Target, a bacterial polymerase nucleotidyl transferase domain-containing protein: MIAKNWSSTGPLAPPDKEKLQSVARRNDVSLLGLFGSTARGDATRKSDVDVMARFSKRKSLLDLVRIEREMSDALGRKVDLLTEASISPHLRDRILDEMIVLFGTPPRTTYPC

Starting design, an 82-residue minibinder: SLEAFLERTRRRYRRFVGGRARMRIVRTLVRFYERTGRLAILEEVADRVEERMAALPPGTDPGAIFTEDSIEEVYREVLAEQ

Structure prediction before any mutation:
């Protein structure tokens, strides 16, 4: 039995996931998730990486622009950063339903192990 | 100030577009400020974008139309008038 390639089964390769998490932790992110085409598995190399974040401290819009650039620079891909509070009510359920949580609020109830 | 302008603009756009599109527009406006250093240019761009969003036919999604490229075109129009 051949172990599956982790990069082919996840939205981001482990080194890229770690880079994104590191930037997020440095910037007071308390919940970090992926959504959009990256989370659904239909992203191309040119696709933006859609990231949702909740912050434990207030962030200005200029802070958000800087953080988003820092994430983009870390991944070498364009990151589209959205705060939880900015999610359109019409899209909220879809985004939360497809979101892959990288850290923060525990995932929806799942079976142990 | 730039921050106050961006917050005001994001608030004004809530009735037209969702959070993704608003942040896209904010990021694009910051880029224009980095190029020019002139808030007045950003104010004119933001006003024109809002006018065009308000003029869209009912049922049109402004977020699908106002991409980074289309906002860049508005910016170029404003510069050409300087």
């Amino acid at each position: 039995m051949i172990a599956k390639n982790w990069s082919s089964t996840g939205p981001l390769a482990p080194p890229d996931k770690e880079k994104l998490q590191s930037v997020a932790r440095r910037n007071d992110v308390s919940l970090l998730g992926l959504f959009g085409s990256t989370a659904r598995g239909d992203a191309t190399r040119k696709s933006d990486v859609d990231v949702m974040a909740r912050f434990s401290k207030r962030k200005s819009l200029l802070d958000l622009v800087r953080i988003e650039r820092e994430m983009s620079d870390a991944l070498g891909r364009k990151v589209d950063l959205l705060t939880e509070a900015s999610i359109s009510p019409h899209l909220r359920d879809r985004i939360l339903d497809e979101m892959i949580v990288l850290f923060g609020t525990p995932p929806r109830t799942t079976y142990p192990c | 100030s730039l921050e106050a302008f961006l917050e005001r603009t994001r608030r004004r756009y809530r009735r037209f577009v969702g959070g993704r599109a608003r942040m896209r527009i904010v990021r694009t406006l910051v880029r224009f400020y980095e190029r020019t250093g002139r808030l007045a240019i950003l104010e004119e761009v933001a006003d024109r974008v809002e006018e065009r969003m308000a003029a869209l036919p009912p049922g049109t999604d402004p977020g699908a139309i106002f991409t980074e490229d289309s906002i860049e075109e508005v910016y170029r129009e404003v510069l050409a008038e300087q």

The target's site combines a nonpolar helical patch (Leu61, Leu62, Leu64, Val65) with charged helical residues (Glu68, Arg69). It also takes in Ser86, the strand residues Asp50, Val79, Asp80, Leu81 and Leu82, and the loop residues Asp48, Ser60, Lys78 and Ser88. The binder approaches mainly through its first and second helices, with one link from its fourth. All structures and binding outcomes here are computed predictions, not measurements.

Every edit is made to the binder, and each trial is compared with the best design so far.

## Trial 1: Phe5

What happens with F5L, which trades a ring for a branched chain in the first helix?

Result: The modelled interface deteriorates. Neither side chain holds a steady contact with the target, although the binder's Glu3 loses its packing against target Leu62. The effect may be indirect, through the seating of the first helix.

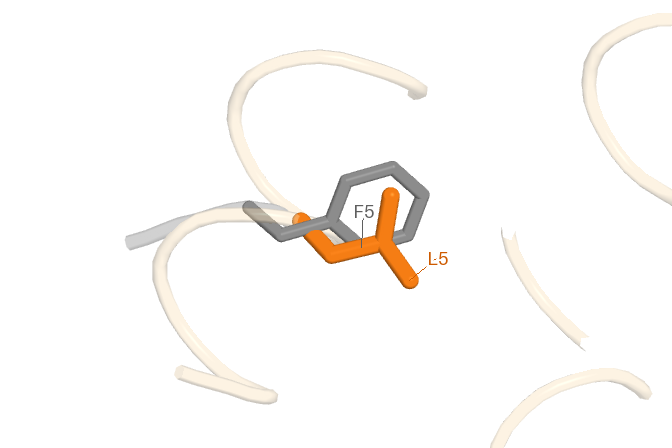
Close-up of F5L, with the old side chain gray and the new one orange; target residues, blue in these views, are too distant to be drawn here. The close-ups each come from a single predicted structure, whose polar contacts are dashed; only those that persist from model to model count as bonds in the text.

## Trial 2: Ile71

How does the design respond to I71P in the fourth helix?

Result: The modelled interface deteriorates sharply. Position 71 has no steady target contact in either form, but proline tends to disrupt helices. Such a distortion could explain why the binder's nearby Glu68 loses its salt bridge to target Lys78. Binder Glu3 also loses a hydrogen bond to the backbone of target Leu62, and binder Arg31 comes close to the like-charged target Arg69.

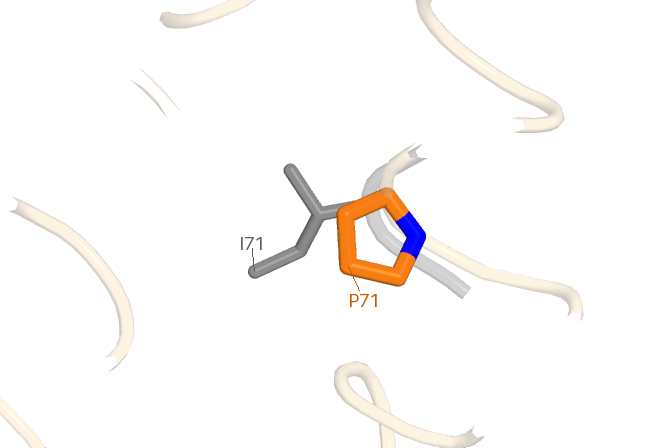
Close-up of I71P, with the old binder laid onto the new pose and no target residue near enough to draw.

## Trial 3: Arg20

What does R20W do in the second helix?

Result: It makes the modelled interface deteriorate. Arginine forms salt bridges with target Asp50 and Asp80. Tryptophan lies against both and reaches target Phe35 and Leu82, but the wider contact apparently cannot replace a positive charge beside two acids.

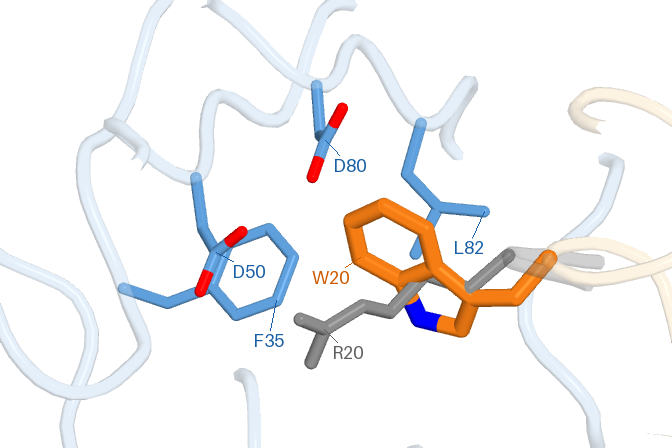
R20W with target Phe35, Asp50, Asp80 and Leu82.

## Trial 4: Arg10

What follows from R10W in the first helix?

Result: The modelled interface improves, and R10W is carried forward. Arginine rests against target Leu61 without forming a salt bridge. Tryptophan keeps that contact and extends to target Ser86, while binder Met23 gains contact with target Val65. A broad ring probably covers this leucine better than a flexible, charged chain does.

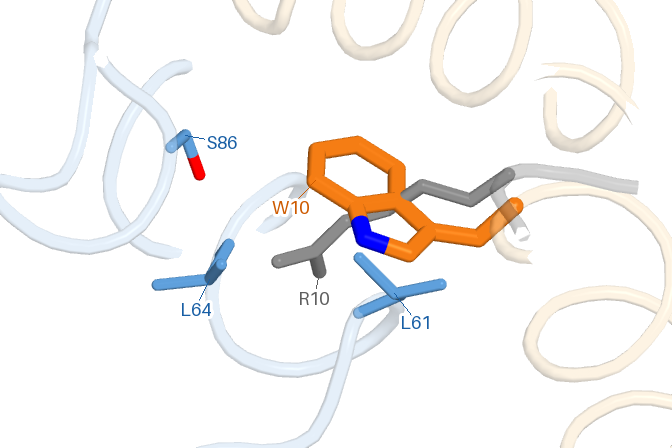
R10W with target Leu61, Leu64 and Ser86.

## Trial 5: Glu34

How does E34Y, in the second helix, fare?

Result: Here the modelled interface deteriorates. Glutamate forms a salt bridge with target Arg69, whereas tyrosine only grazes it. The charge pair seems to be lost with little in return.

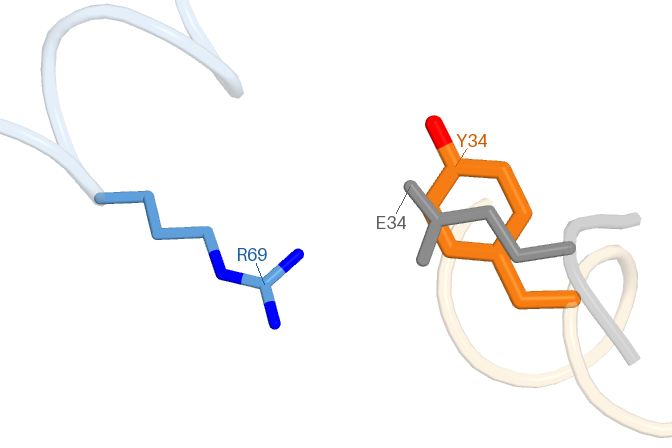
E34Y with target Arg69.

## Trial 6: Val30

What is the effect of V30L, which adds one carbon to a second-helix side chain?

Result: A large deterioration of the modelled interface follows. Both residues sit against target Leu62 and Val65, but binder Leu6 now loses contact with target Leu61. Valine may already fill the available space, so that leucine shifts the packing around it.

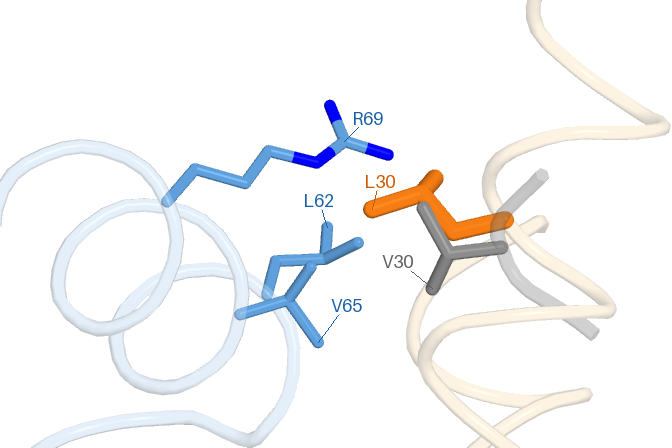
V30L with target Leu62, Val65 and Arg69.

## Trial 7: Val30

What about V30W at the same position?

Result: The modelled interface deteriorates severely. No reliable binding arrangement emerges, so the tryptophan's contacts cannot be described. Together with V30L, this suggests little spare room against target Leu62 and Val65.

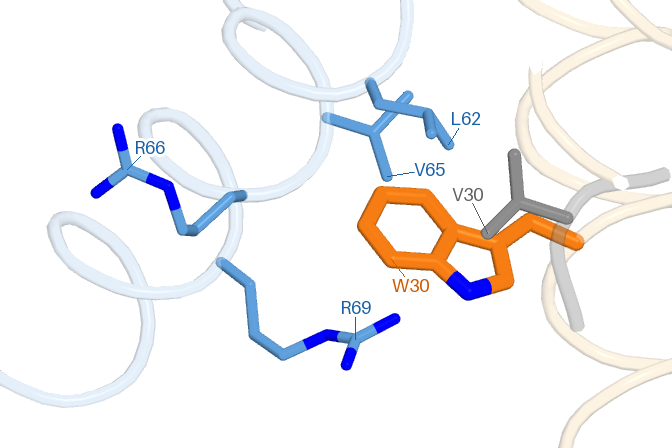
V30W with target Leu62, Val65, Arg66 and Arg69.

## Trial 8: Glu34

What changes with E34W?

Result: The modelled interface deteriorates. Tryptophan lies across target Val65 and Arg69, and binder Arg20 gains contact with target Leu82, but the salt bridge to Arg69 is gone. As with tyrosine, a ring seems a poor exchange for the negative charge.

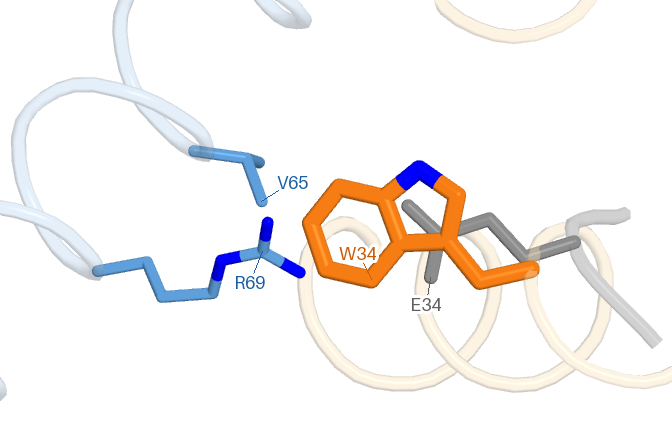
E34W with target Val65 and Arg69.

## Trial 9: Arg20 and Val26

How do R20M and V26Y, both in the second helix, fare together?

Result: With this pair, the modelled interface deteriorates greatly. Methionine gives up the salt bridge to target Asp50 for nonpolar contact with target Phe35 and Leu82. Val26 brushes target Leu61 and Val65, while tyrosine brushes only Leu61. Binder Trp10 also loses contact with target Ser86. Lost charge and added bulk may both matter, but this trial cannot separate them.

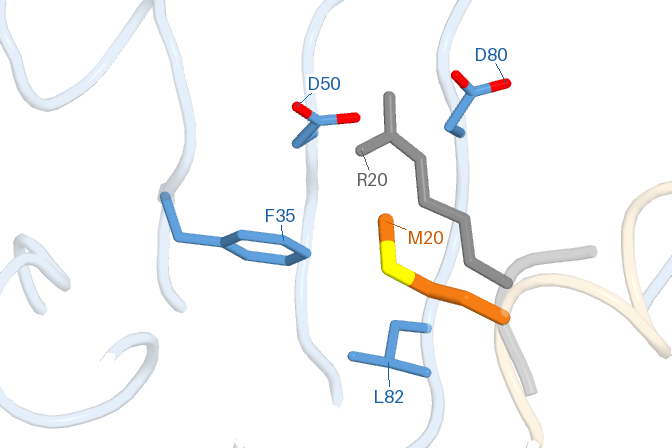
R20M with target Phe35, Asp50, Asp80 and Leu82.

## Trial 10: Val26 and Glu43

What happens when V26L is combined with E43A in the third helix?

Result: The modelled interface deteriorates steeply. Leucine makes fuller contact with target Leu61 than valine does, though the light touch on target Val65 disappears. Position 43 has no steady target contact before or after. These contacts do not explain so large a decline.

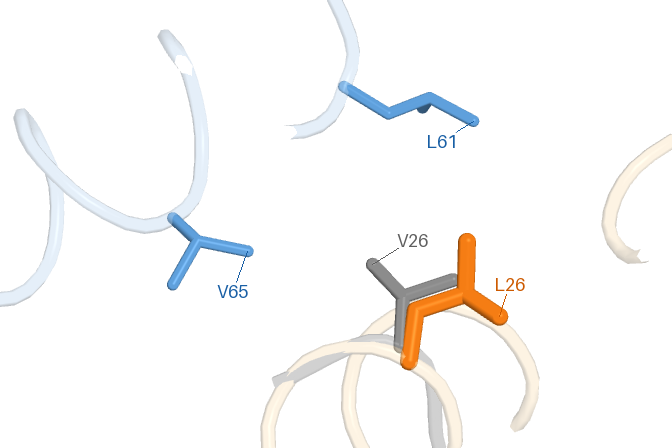
V26L with target Leu61 and Val65.

## Trial 11: Trp10 and Gly19

What do W10M and G19N, in the first and second helices, do together?

Result: They make the modelled interface deteriorate. Methionine only skims target Leu61 and loses tryptophan's contact with target Ser86. Asparagine, like glycine, just brushes target Leu82 and Ser86. Binder Leu6 and Met23 lose contact with target Leu61 and Val65, respectively, although binder Arg24 gains a salt bridge to target Asp80. Thinner coverage of the nonpolar patch is a plausible cause, but neither edit is tested alone.

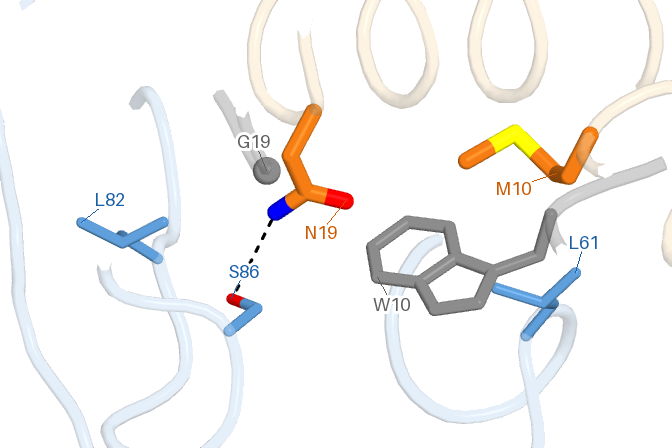
W10M and G19N with target Leu61, Leu82 and Ser86.

## Trial 12: Leu6

How does the design take L6S in the first helix?

Result: The modelled interface deteriorates badly. Leucine spans target Leu61 and Leu62, while serine reaches only Leu61. A small polar side chain probably leaves these two greasy residues poorly covered.

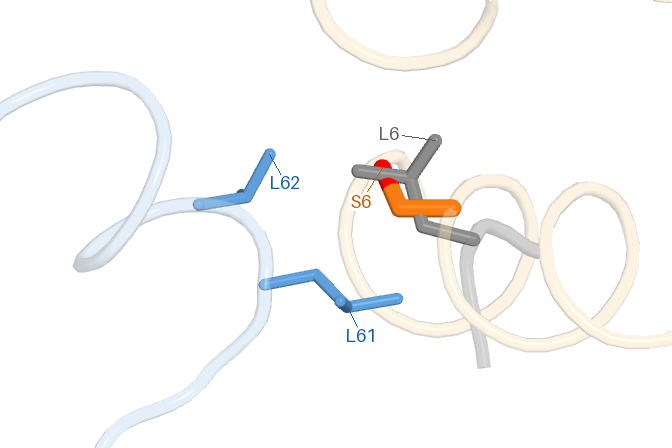
L6S with target Leu61 and Leu62.

## Trial 13: Arg20 and Glu34

What comes of pairing R20M with E34V?

Result: The modelled interface deteriorates. Methionine again meets target Phe35 and Leu82 instead of pairing with target Asp50. Valine has no steady target contact, so the bridge to target Arg69 goes too. The individual costs are unknown, but the result agrees with the other uncharged replacements at both positions.

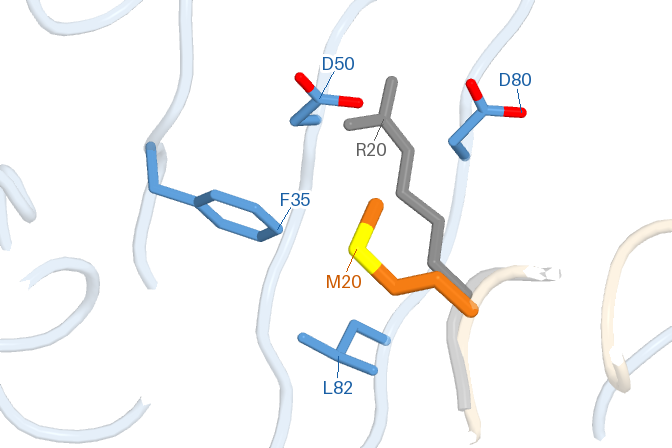
R20M with target Phe35, Asp50, Asp80 and Leu82.

## Trial 14: Arg31

What does R31L do in the second helix?

Result: It causes the modelled interface to deteriorate. Arginine sits near target Arg69, a potentially repulsive pairing, and leucine removes that charge while making only glancing contact. The contacts leave the decline unexplained.

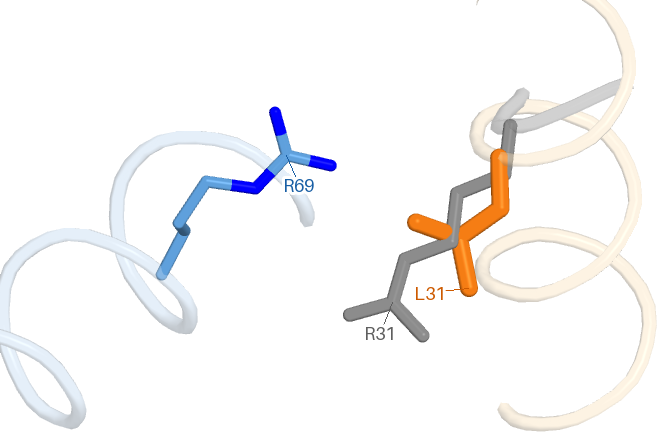
R31L with target Arg69.

## Trial 15: Val26

What does V26L do on its own?

Result: The modelled interface deteriorates sharply, so this edit is enough for a large decline without E43A. Valine lightly touches target Leu61 and Val65, and here leucine grazes only Leu61. Every design with a larger residue at 26 fares much worse, which suggests a size or shape constraint that the target contacts alone do not reveal.

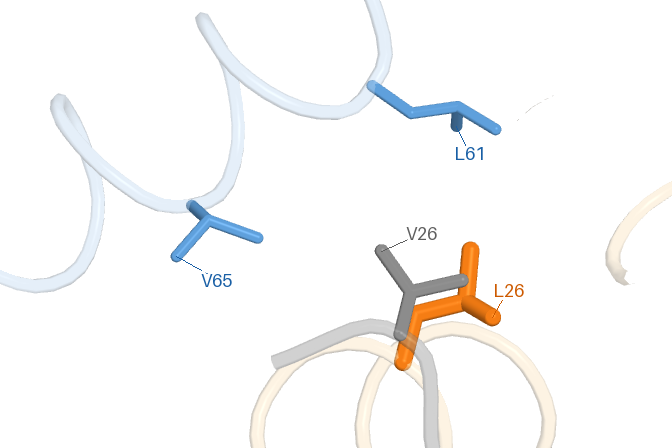
V26L with target Leu61 and Val65.

## Trial 16: Arg31

What follows from reversing a charge with R31E?

Result: The modelled interface is essentially unchanged, and the edit is not kept. Glutamate removes the like-charge pairing with target Arg69 but only brushes it, forming no salt bridge. Since either charge does better than leucine, this position may simply suit a polar side chain.

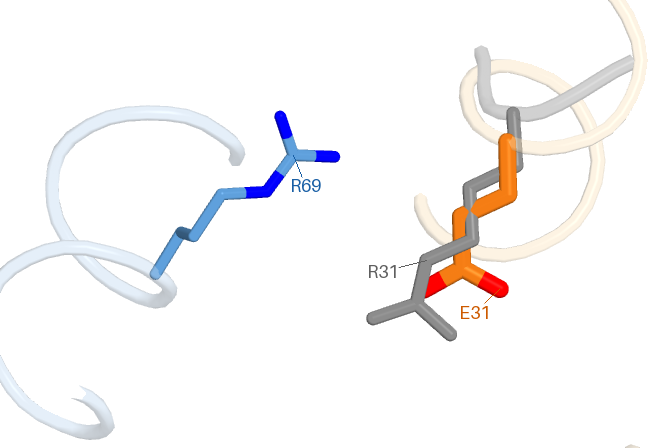
R31E with target Arg69.

## Trial 17: Leu2 and Glu3

How do L2Y and E3S, at the start of the first helix, fare together?

Result: The modelled interface deteriorates. Tyrosine keeps leucine's contact with target Leu62, but serine loses the one that glutamate makes there. Binder Leu6 also slips from target Leu61. Reduced coverage of the two leucines may be responsible, though neither edit can be singled out.

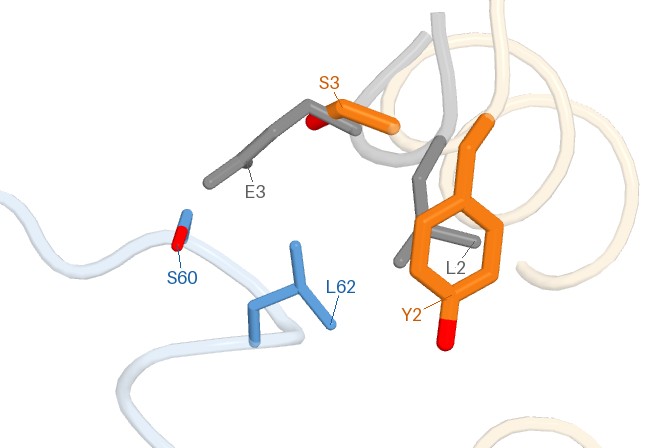
L2Y and E3S with target Ser60 and Leu62.

## Trial 18: Glu3 and Glu68

What happens with E3L in the first helix and E68D in the fourth?

Result: The modelled interface improves, and both edits are kept. Leucine retains glutamate's contact with target Leu62 and adds target Ser60. The shorter Asp68 preserves the salt bridge to target Lys78. Binder Arg24 gains a bridge to target Asp80, while binder Leu6 and Val30 lose contact with target Leu61 and Leu62, respectively. A nonpolar side chain plausibly suits the neighborhood of Leu62, but the gain can be credited only to the pair.

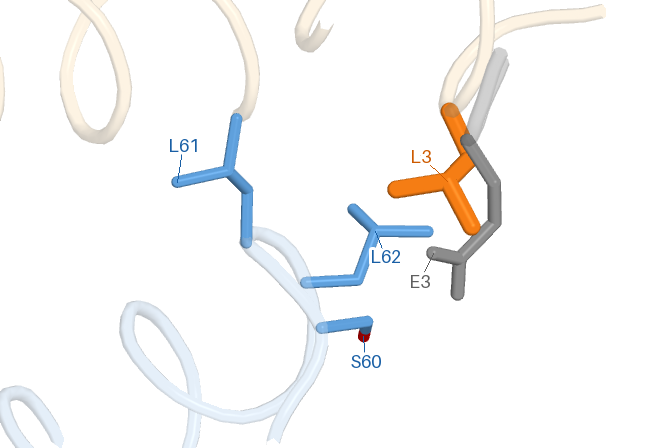
E3L with target Ser60, Leu61 and Leu62.

## What this target wants from a binder

The best design overall carries E3L, R10W and E68D. Its modelled interface is greatly improved over the start and is predicted with confidence.

Final sequence: SLLAFLERTWRRYRRFVGGRARMRIVRTLVRFYERTGRLAILEEVADRVEERMAALPPGTDPGAIFTDDSIEEVYREVLAEQ

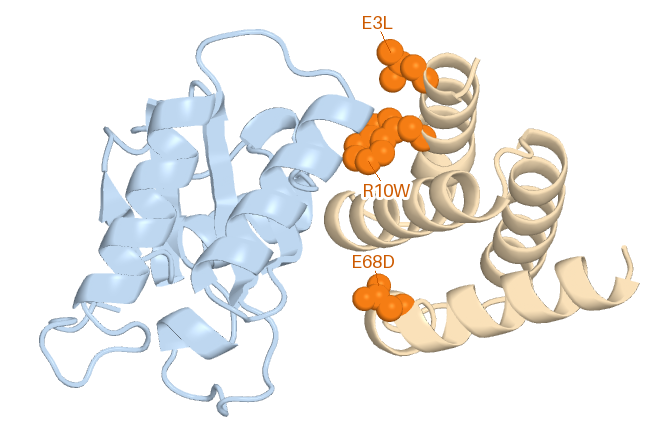
The whole final complex, with the target pale blue, the binder pale orange and side chains that differ from the start as orange spheres.

The predictions favor well-fitted nonpolar cover for the target's helical patch. Binder leucines at 2, 3 and 6 gather around target Leu62, and a broad ring at binder position 10 spans target Leu61 and Ser86. Binder Met23 covers target Leu64 and Val65. Small valines are favored at binder positions 26 and 30, the latter resting against target Val65.

Around that patch, the predictions favor complementary charges. Binder Arg20 pairs with target Asp50, and binder Arg24 with target Asp80. Binder Arg27 bridges target Glu68 and Asp80 and hydrogen-bonds to the backbone of target Val79, though positions 23, 24 and 27 are never edited. Acidic side chains at binder positions 34 and 68 meet target Arg69 and Lys78, respectively.

The predictions argue against enlarging binder positions 26 or 30, putting serine at 6, or exchanging the charges at 20 and 34 for uncharged side chains, even ones that touch more of the target. They also disfavor leucine at 5 or 31 and proline at 71, so positions with little or no target contact need care too.